# Mutating a minibinder against a Euzebya protein, one residue at a time

The target was the amino acid permease-associated region from Euzebya.

Target sequence: MPRYLVVANLTLGGEHLLEVLRERAEDPEARFHVLAPTSAAPDGFHMHDEEEATIDAHRRLKESMRRFGELGVKEVTGELGSSRPNDAIGDVIRANSHDTFDEIILSTLPAGPSKWIAMDLPRRVERSHGIPVTHLEAPKS

Starting minibinder: NIKVSPSPALAKKARSRFAYNYRKAKGAKKGSKRWRKAVRRMKQLADILGEDRGETQAKLIREADQ

Predicted starting complex, target first:
Amino acid sequence: MPRYLVVANLTLGGEHLLEVLRERAEDPEARFHVLAPTSAAPDGFHMHDEEEATIDAHRRLKESMRRFGELGVKEVTGELGSSRPNDAIGDVIRANSHDTFDEIILSTLPAGPSKWIAMDLPRRVERSHGIPVTHLEAPKS
Amino acid sequence: NIKVSPSPALAKKARSRFAYNYRKAKGAKKGSKRWRKAVRRMKQLADILGEDRGETQAKLIREADQ
């Protein structure tokens, strides 16, 4: 029974991500856990800007989980995580030590705008946890 | 059937922000732009913190009034 950790925020609504999850959902025993880090750059933001980012992430996560549930998989669960994606991923993995993930699907903005690519997040996560990471870059418009 | 949960740290922050917006609404002229924004934020934060917005909001208001 493959279990996938899907990590995304701004790209949760993207057709690119949905298509990859549709491929994984060809196995009806697949289970998805969706983590939305509430990432906002800590510098230069007002307090209400971070609050708005959290509220927007919550809305995006709920909408995307509905779409993922329509793929016919065994389970779709989700959570909002901390604004630091490496910490958010670590917390989720530790909380699931008895029902581990077989693959991490890390969905990012393109290399230019993506802070997660700039911090080398895919490589750091794979090294830290020993779970295969599939990195999905959103297409440039 | 679709449930989203906040992390413990995010839940604590969301409770604090709810209380902040509640105080803003109490101090603002009812119906003003500031009042409407604070009330909207309270509802959104309650949605993050619980499955039932009404019950969650009522509990948070009672806590803020203590």
């Amino acid at each position: 029974m493959p279990r996938y950790l899907v990590v995304a925020n701004l790209t949760l609504g993207g057709e690119h991500l949905l298509e990859v999850l549709r491929e994984r959902a060809e196995d009806p025993e697949a289970r998805f856990h969706v983590l939305a880090p509430t990432s906002a750059a800590p510098d230069g933001f007002h307090m209400h800007d971070e609050e708005e980012a959290t509220i927007d992430a919550h809305r995006r996560l709920k909408e995307s989980m509905r779409r993922f549930g329509e793929l016919g998989v065994k389970e779709v669960t989700g959570e909002l995580g901390s604004s630091r994606p490496n910490d958010a991923i670590g917390d989720v993995i530790r909380a699931n030590s008895h029902d581990t993930f077989d693959e991490i699907i890390l969905s990012t903005l393109p290399a230019g705008p993506s802070k997660w690519i700039a911090m080398d997040l895919p490589r750091r996560v794979e090294r830290s946890h020993g779970i295969p990471v599939t990195h999905l870059e959103a297409p440039k418009s | 059937n679709i449930k989203v949960s906040p992390s413990p740290a995010l839940a604590k922050k969301a409770r604090s922000r709810f209380a902040y917006n509640y105080r803003k609404a109490k101090g603002a002229k009812k119906g003003s732009k500031r009042w409407r924004k604070a009330v909207r934020r309270m509802k959104q934060l309650a949605d993050i913190l619980g499955e039932d917005r009404g019950e969650t909001q009522a509990k948070l208001i009672r806590e803020a009034d203590q």

All structures and effects on binding described here came from computational prediction, not from laboratory measurement.

## Round 1: L10Y

The L10Y mutation produced weaker predicted binding than the starting sequence, which remained the working design. Leu10, in the binder's first helix, had rested against Thr54 and Leu80 of the target. With tyrosine there, the binder could not be placed on the target with confidence. The aliphatic leucine probably suited this small nonpolar patch better than a long, rigid ring tipped with a hydroxyl.

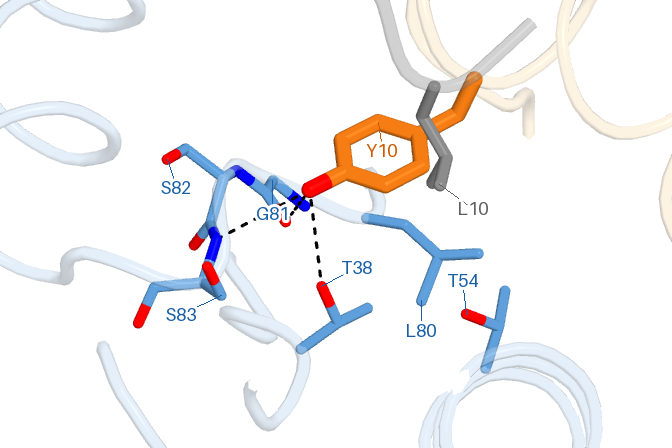
L10Y, with the old side chain in gray, the new one in orange and target residues, including Thr54 and Leu80, in blue. Each close-up shows one of several predicted models, with close polar atoms joined by dashes; a bond that most other predictions lack is treated as absent in the text.

## Round 2: S5A

For predicted binding, S5A was harmful, and it was dropped. Ser5, on the binder's strand, had formed a backbone-to-backbone hydrogen bond with the target's Leu80, and the alanine variant gave no reliable complex. Alanine offers the same backbone groups, so that bond alone did not explain the loss. The serine hydroxyl may have helped indirectly.

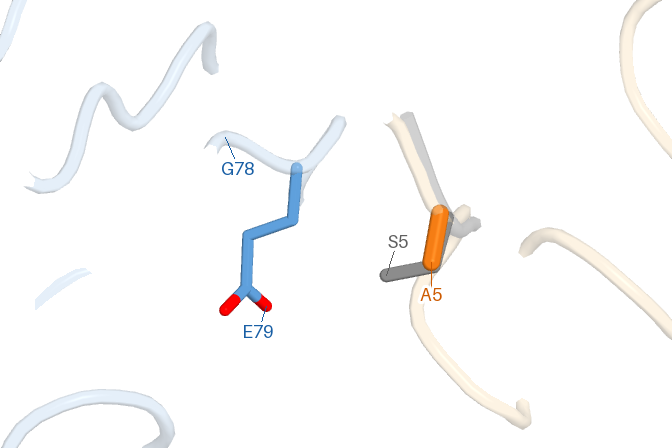
S5A beside the target's Gly78 and Glu79.

## Round 3: S5T

Compared with the working design, S5T was predicted to leave binding about the same. Threonine kept the backbone hydrogen bond to the target's Leu80 and also bonded to the backbone of Gly78, while the binder's Val4 gained contact with Leu80. Threonine retains a hydroxyl and is comfortable in strands, which may be why it was tolerated. The added contacts brought no clear advantage, so Ser5 stayed.

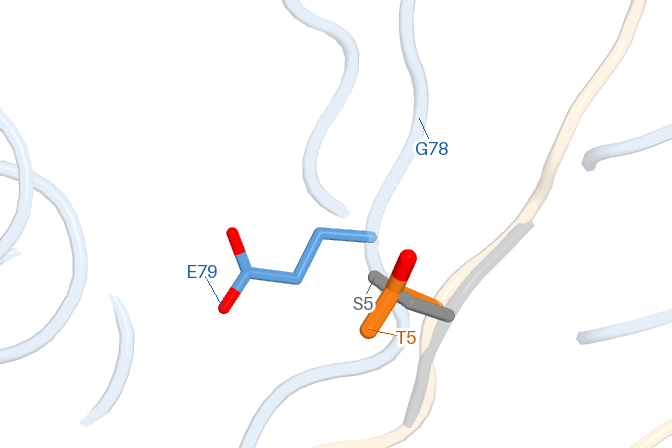
S5T with Gly78 and Glu79 of the target.

## Round 4: L10F

For L10F, the predicted outcome was a loss of affinity. Leucine's packing against the target's Thr54 and Leu80 gave way to an uncertain binding arrangement, and the mutation was discarded. Phenylalanine is tyrosine without the hydroxyl, so the two results together suggested that the ring itself fitted poorly.

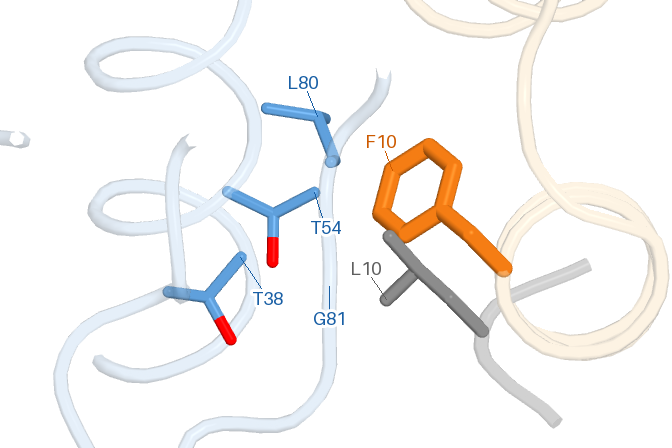
L10F among the target's Thr38, Thr54, Leu80 and Gly81.

## Round 5: S5N

The binder bearing S5N was expected to stick to the target worse than the working design, so serine was retained. The modelled complex became too uncertain to show whether the strand still paired with the target's Leu80. Since asparagine is polar, polarity alone seemed insufficient here. A hydroxyl close to the backbone, shared by serine and threonine, was a likelier requirement, though no side-chain contact confirmed it.

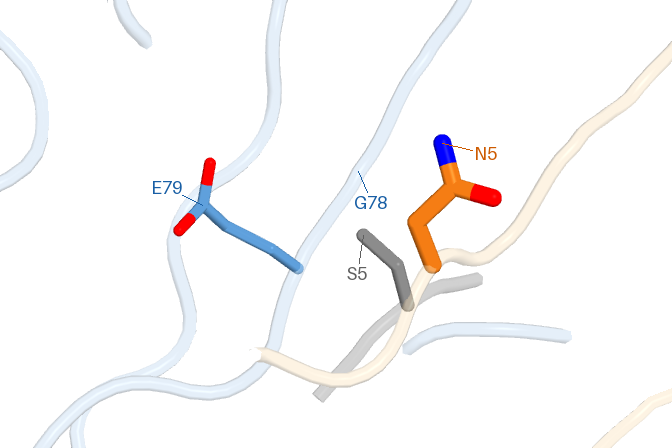
S5N next to target residues Gly78 and Glu79.

## Round 6: R17K

With R17K, the binder was predicted to bind far less strongly. Arg17, in the first helix, had lain against the target's Met47 and Glu51 and formed a salt bridge with that glutamate. Lysine preserved the positive charge, yet no dependable complex emerged. Arginine's flat guanidinium group offers more reach, packing surface and hydrogen bond donors than lysine's amine, and the site probably relied on some of these. Arg17 was kept.

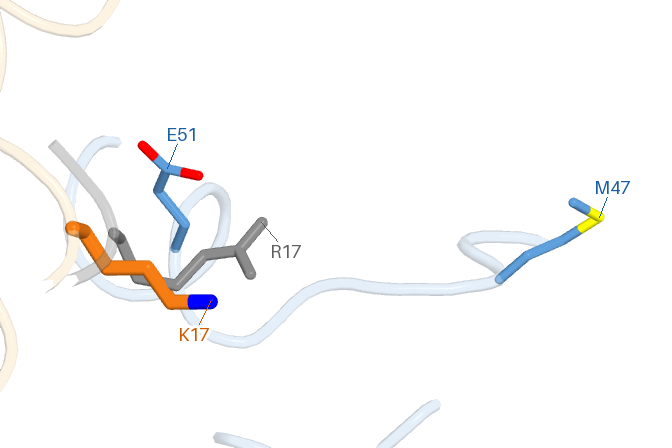
R17K with the target's Met47 and Glu51.

## Round 7: R41E

What R41E produced was much weaker computed binding, and it was set aside. Arg41, in the binder's second helix, had leaned on the target's Glu51 and formed salt bridges with Glu51 and Glu52. The mutant had no convincing placement on the target. Reversing the charge presumably turned attraction to this acidic patch into repulsion.

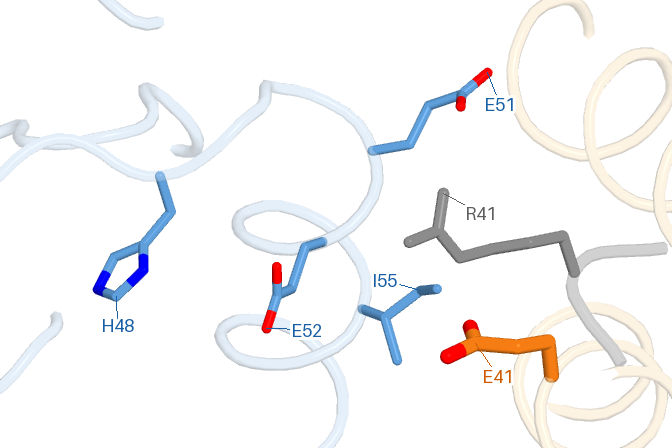
R41E near His48, Glu51, Glu52 and Ile55 of the target.

## Round 8: I48V

For predicted binding, I48V made little difference. Ile48, in the second helix, had touched the target's Thr54, Ile55 and His58, whereas the shorter valine reached only His58. A branched, nonpolar side chain against the histidine was apparently enough, even with less contact overall. With no gain from the swap, the working design kept isoleucine.

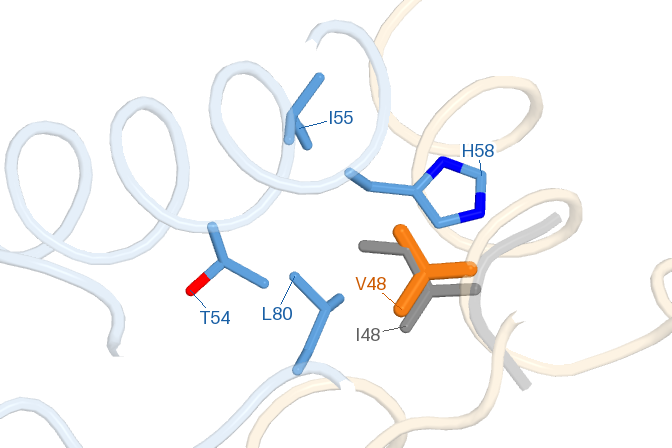
I48V alongside the target's Thr54, Ile55, His58 and Leu80.

## Round 9: L10M

Against the working design, L10M was predicted to make a far poorer binder, and it was not adopted. Where leucine had met the target's Thr54 and Leu80, methionine left no trustworthy interface to inspect. Both residues are hydrophobic and similar in volume, so shape seemed to matter, with methionine being longer, unbranched and more flexible. The contacts did not reveal why it fared even worse than the aromatic residues.

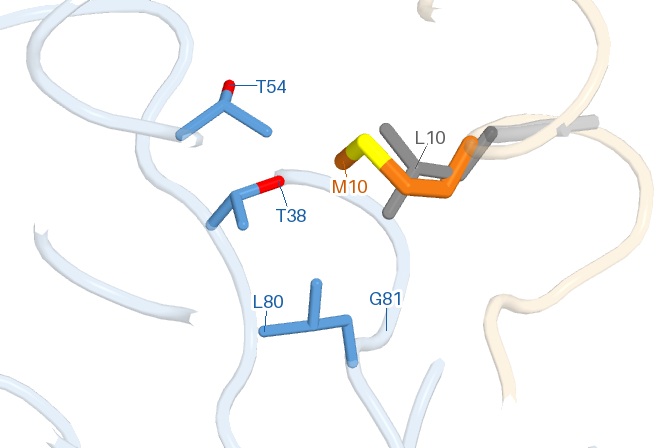
L10M with target residues Thr38, Thr54, Leu80 and Gly81.

## Round 10: L45A

The prediction for L45A was a large loss of affinity, so Leu45 stayed. This second-helix residue had packed against the target's Glu51, and trimming it to alanine left the binder without a well-defined position on the target. Glutamate has nonpolar carbons beneath its charged tip. Leucine may have covered these and sheltered the nearby salt bridges, which a lone methyl group could hardly do.

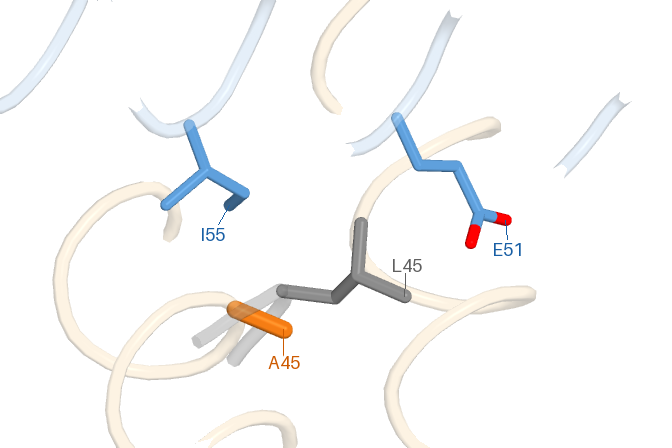
L45A beside the target's Glu51 and Ile55.

## Round 11: R41L

The binder carrying R41L was modelled as holding the target less well than the working design, and the mutation was rejected. Leucine could not replace arginine's salt bridges to the target's Glu51 and Glu52, and no confident complex formed. The setback was smaller than with R41E, consistent with a neutral residue giving up attraction while an acidic one also added repulsion.

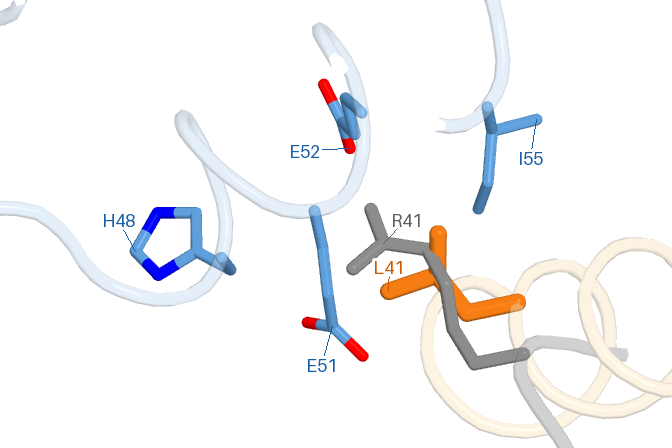
R41L with the target's His48, Glu51, Glu52 and Ile55.

## Round 12: E51P

Bearing E51P, the binder was predicted to bind more strongly, and it became the working design. This mutation changed the binder's own Glu51, a loop residue that merely shared a number with the target's Glu51. Neither glutamate nor proline made steady contact with the target, so contacts did not explain the gain. Proline may have stiffened the loop, or removing a negative charge may have eased the approach to an acidic surface.

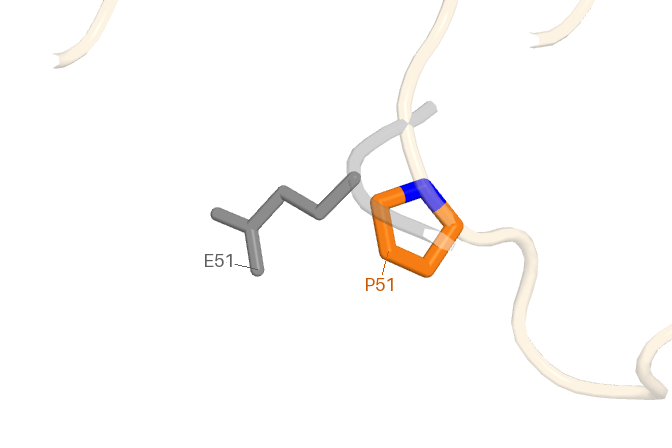
E51P in the binder, with no target residue close enough to be drawn.

## Round 13: N21H

Adding N21H produced tighter predicted binding, and it was carried forward with E51P. Asn21, in the first helix, had hydrogen-bonded to the target's Glu51. Histidine preserved that bond and also packed against the glutamate, while the binder's Val4 picked up contact with the target's Gly78. The imidazole ring plausibly helped by supplying a polar partner and a packing surface in the same side chain.

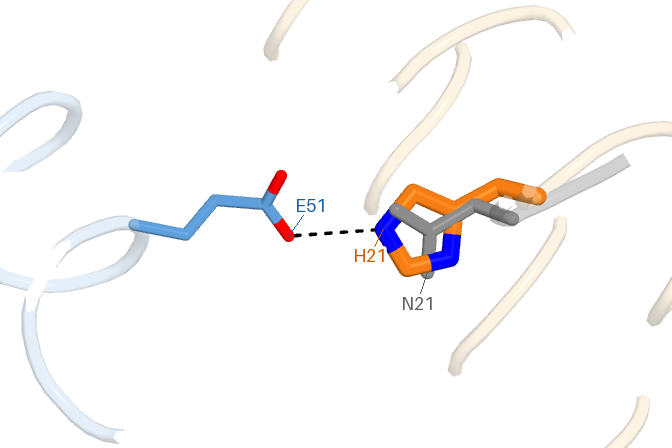
N21H next to the target's Glu51.

## Round 14: A14L

For computed binding, A14L was beneficial, and it joined E51P and N21H in the working design. Ala14, in the first helix, had made no lasting contact with the target, and leucine just grazed the target's Thr54. Elsewhere, the binder's Val4 gained packing against the target's Lys62, while the binder's Asp47 lost contact with the target's His58. So light a touch hardly explained the improvement, though the larger side chain may have filled space at the interface edge or adjusted how the helix sat.

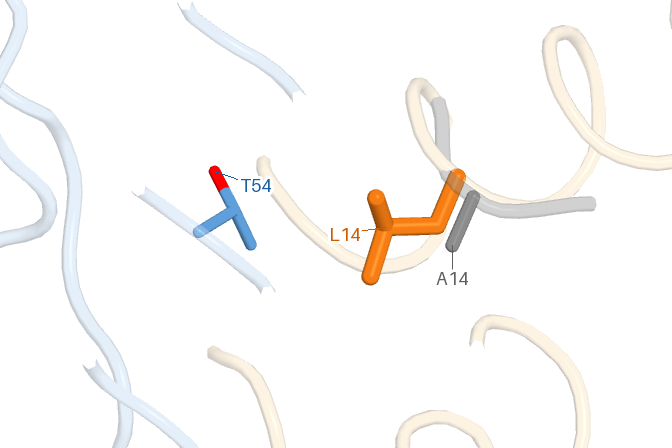
A14L with Thr54 of the target.

## Round 15: L45R

Relative to the updated working design, L45R was predicted to leave a much poorer binder, and it was dropped. Arginine still packed against the target's Glu51, as leucine had, and even formed a salt bridge with it. However, the binder's His21 lost its packing on that glutamate, and the binder's Arg41 lost both its bridge to it and its contact with the target's Ile55. The new arginine appeared to compete for a glutamate that already had partners, disrupting more than it added.

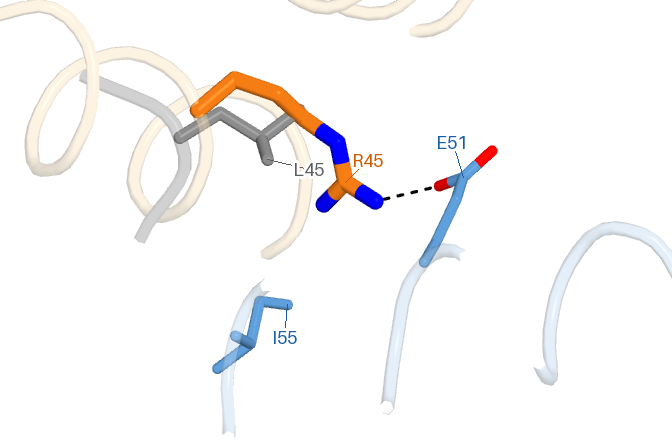
L45R near target residues Glu51 and Ile55.

## Round 16: L45T

For L45T, the computed result was reduced affinity. Threonine only brushed the target's Glu51, where leucine had packed against it, and a regained salt bridge between the binder's Arg41 and the target's Glu52 did not compensate. Together with the alanine and arginine results, this suggested that position 45 needed both bulk and nonpolar character. Leucine remained in place.

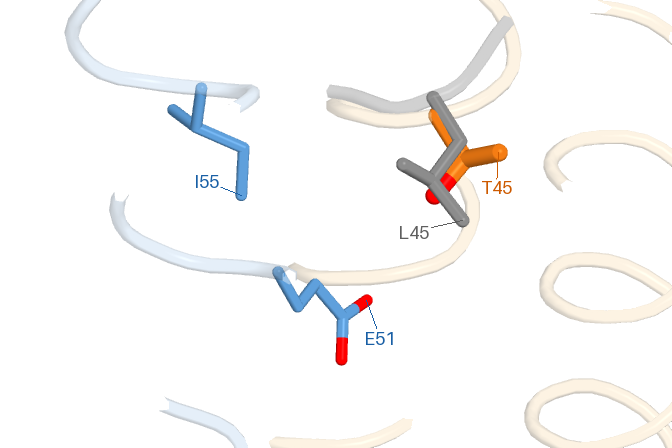
L45T with Glu51 and Ile55 of the target.

## Round 17: L10V

The binder bearing L10V was expected to stick about as well as the working design, which was left unchanged. Valine traded leucine's contacts with the target's Thr54 and Leu80 for packing against Gly81. Meanwhile, the binder's Ser7 gained a hydrogen bond to the target's Leu80 backbone, its Leu14 settled against the target's Thr54, and its Arg41 bridged to the target's Glu52.

A compact, branched side chain thus seemed acceptable where longer ones had not been. Leu14 may also have compensated at the target's Thr54, but valine was never tried without it.

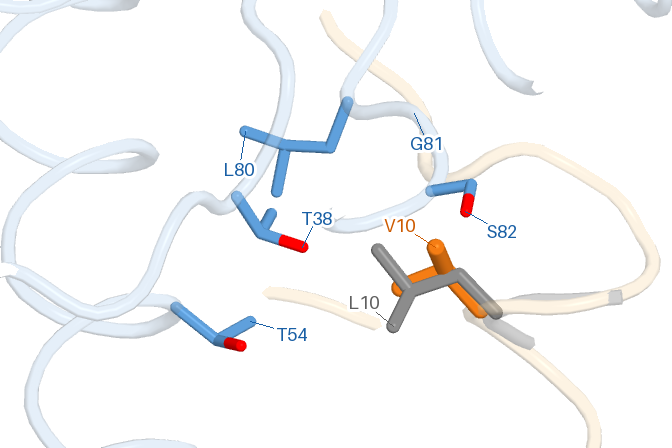
L10V among target residues including Thr54, Leu80 and Gly81.

## The final design

The best design overall was the one reached in round 14, carrying E51P, N21H and A14L. Its predicted binding was far better than that of the starting minibinder, and its interface was modelled with confidence.

Final sequence: NIKVSPSPALAKKLRSRFAYHYRKAKGAKKGSKRWRKAVRRMKQLADILGPDRGETQAKLIREADQ

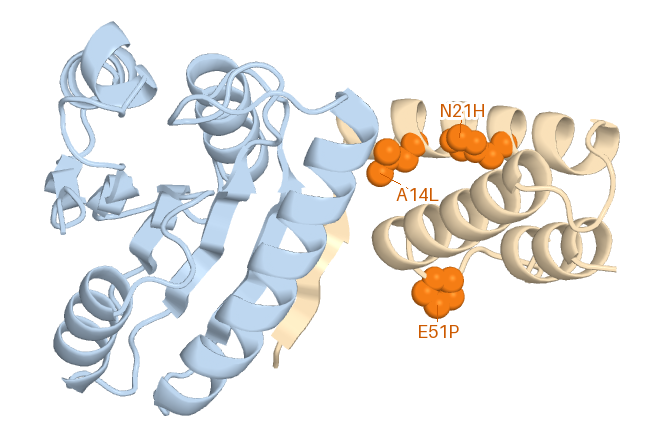
The whole final complex, with the target in pale blue, the binder in pale orange and the side chains changed by A14L, N21H and E51P as orange spheres.

## What this target wants from a binder

The predictions favored a binder that surrounded the target's Glu51 with complementary side chains. Arginines at binder positions 17 and 41 supplied salt bridges, histidine at 21 combined a hydrogen bond with packing, and leucine at 45 provided nonpolar bulk. The substitutions to avoid were lysine at 17, glutamate or leucine at 41, and a small, polar or competing positive residue at 45.

They also favored a binder strand paired with the backbone of the target's Gly78 and Leu80, with serine or threonine at position 5 rather than alanine or asparagine. Binder position 10 suited a compact, branched hydrophobic residue, meaning leucine or, in the final background, valine, while aromatic rings and methionine fared poorly. Position 48 accepted isoleucine or valine against the target's His58.

Other contacts in the final model were never probed by mutation. These included packing by the binder's Ile2 and Val4 around the target's Met65, and salt bridges from the binder's Lys13 and Asp47 to the target's Glu50 and Lys62, respectively.

Away from the main contacts, the predictions preferred leucine at binder position 14 and proline at loop position 51, for less certain reasons. Overall, they favored preserving the existing partners of the target's Glu51 and adding packing that did not displace them.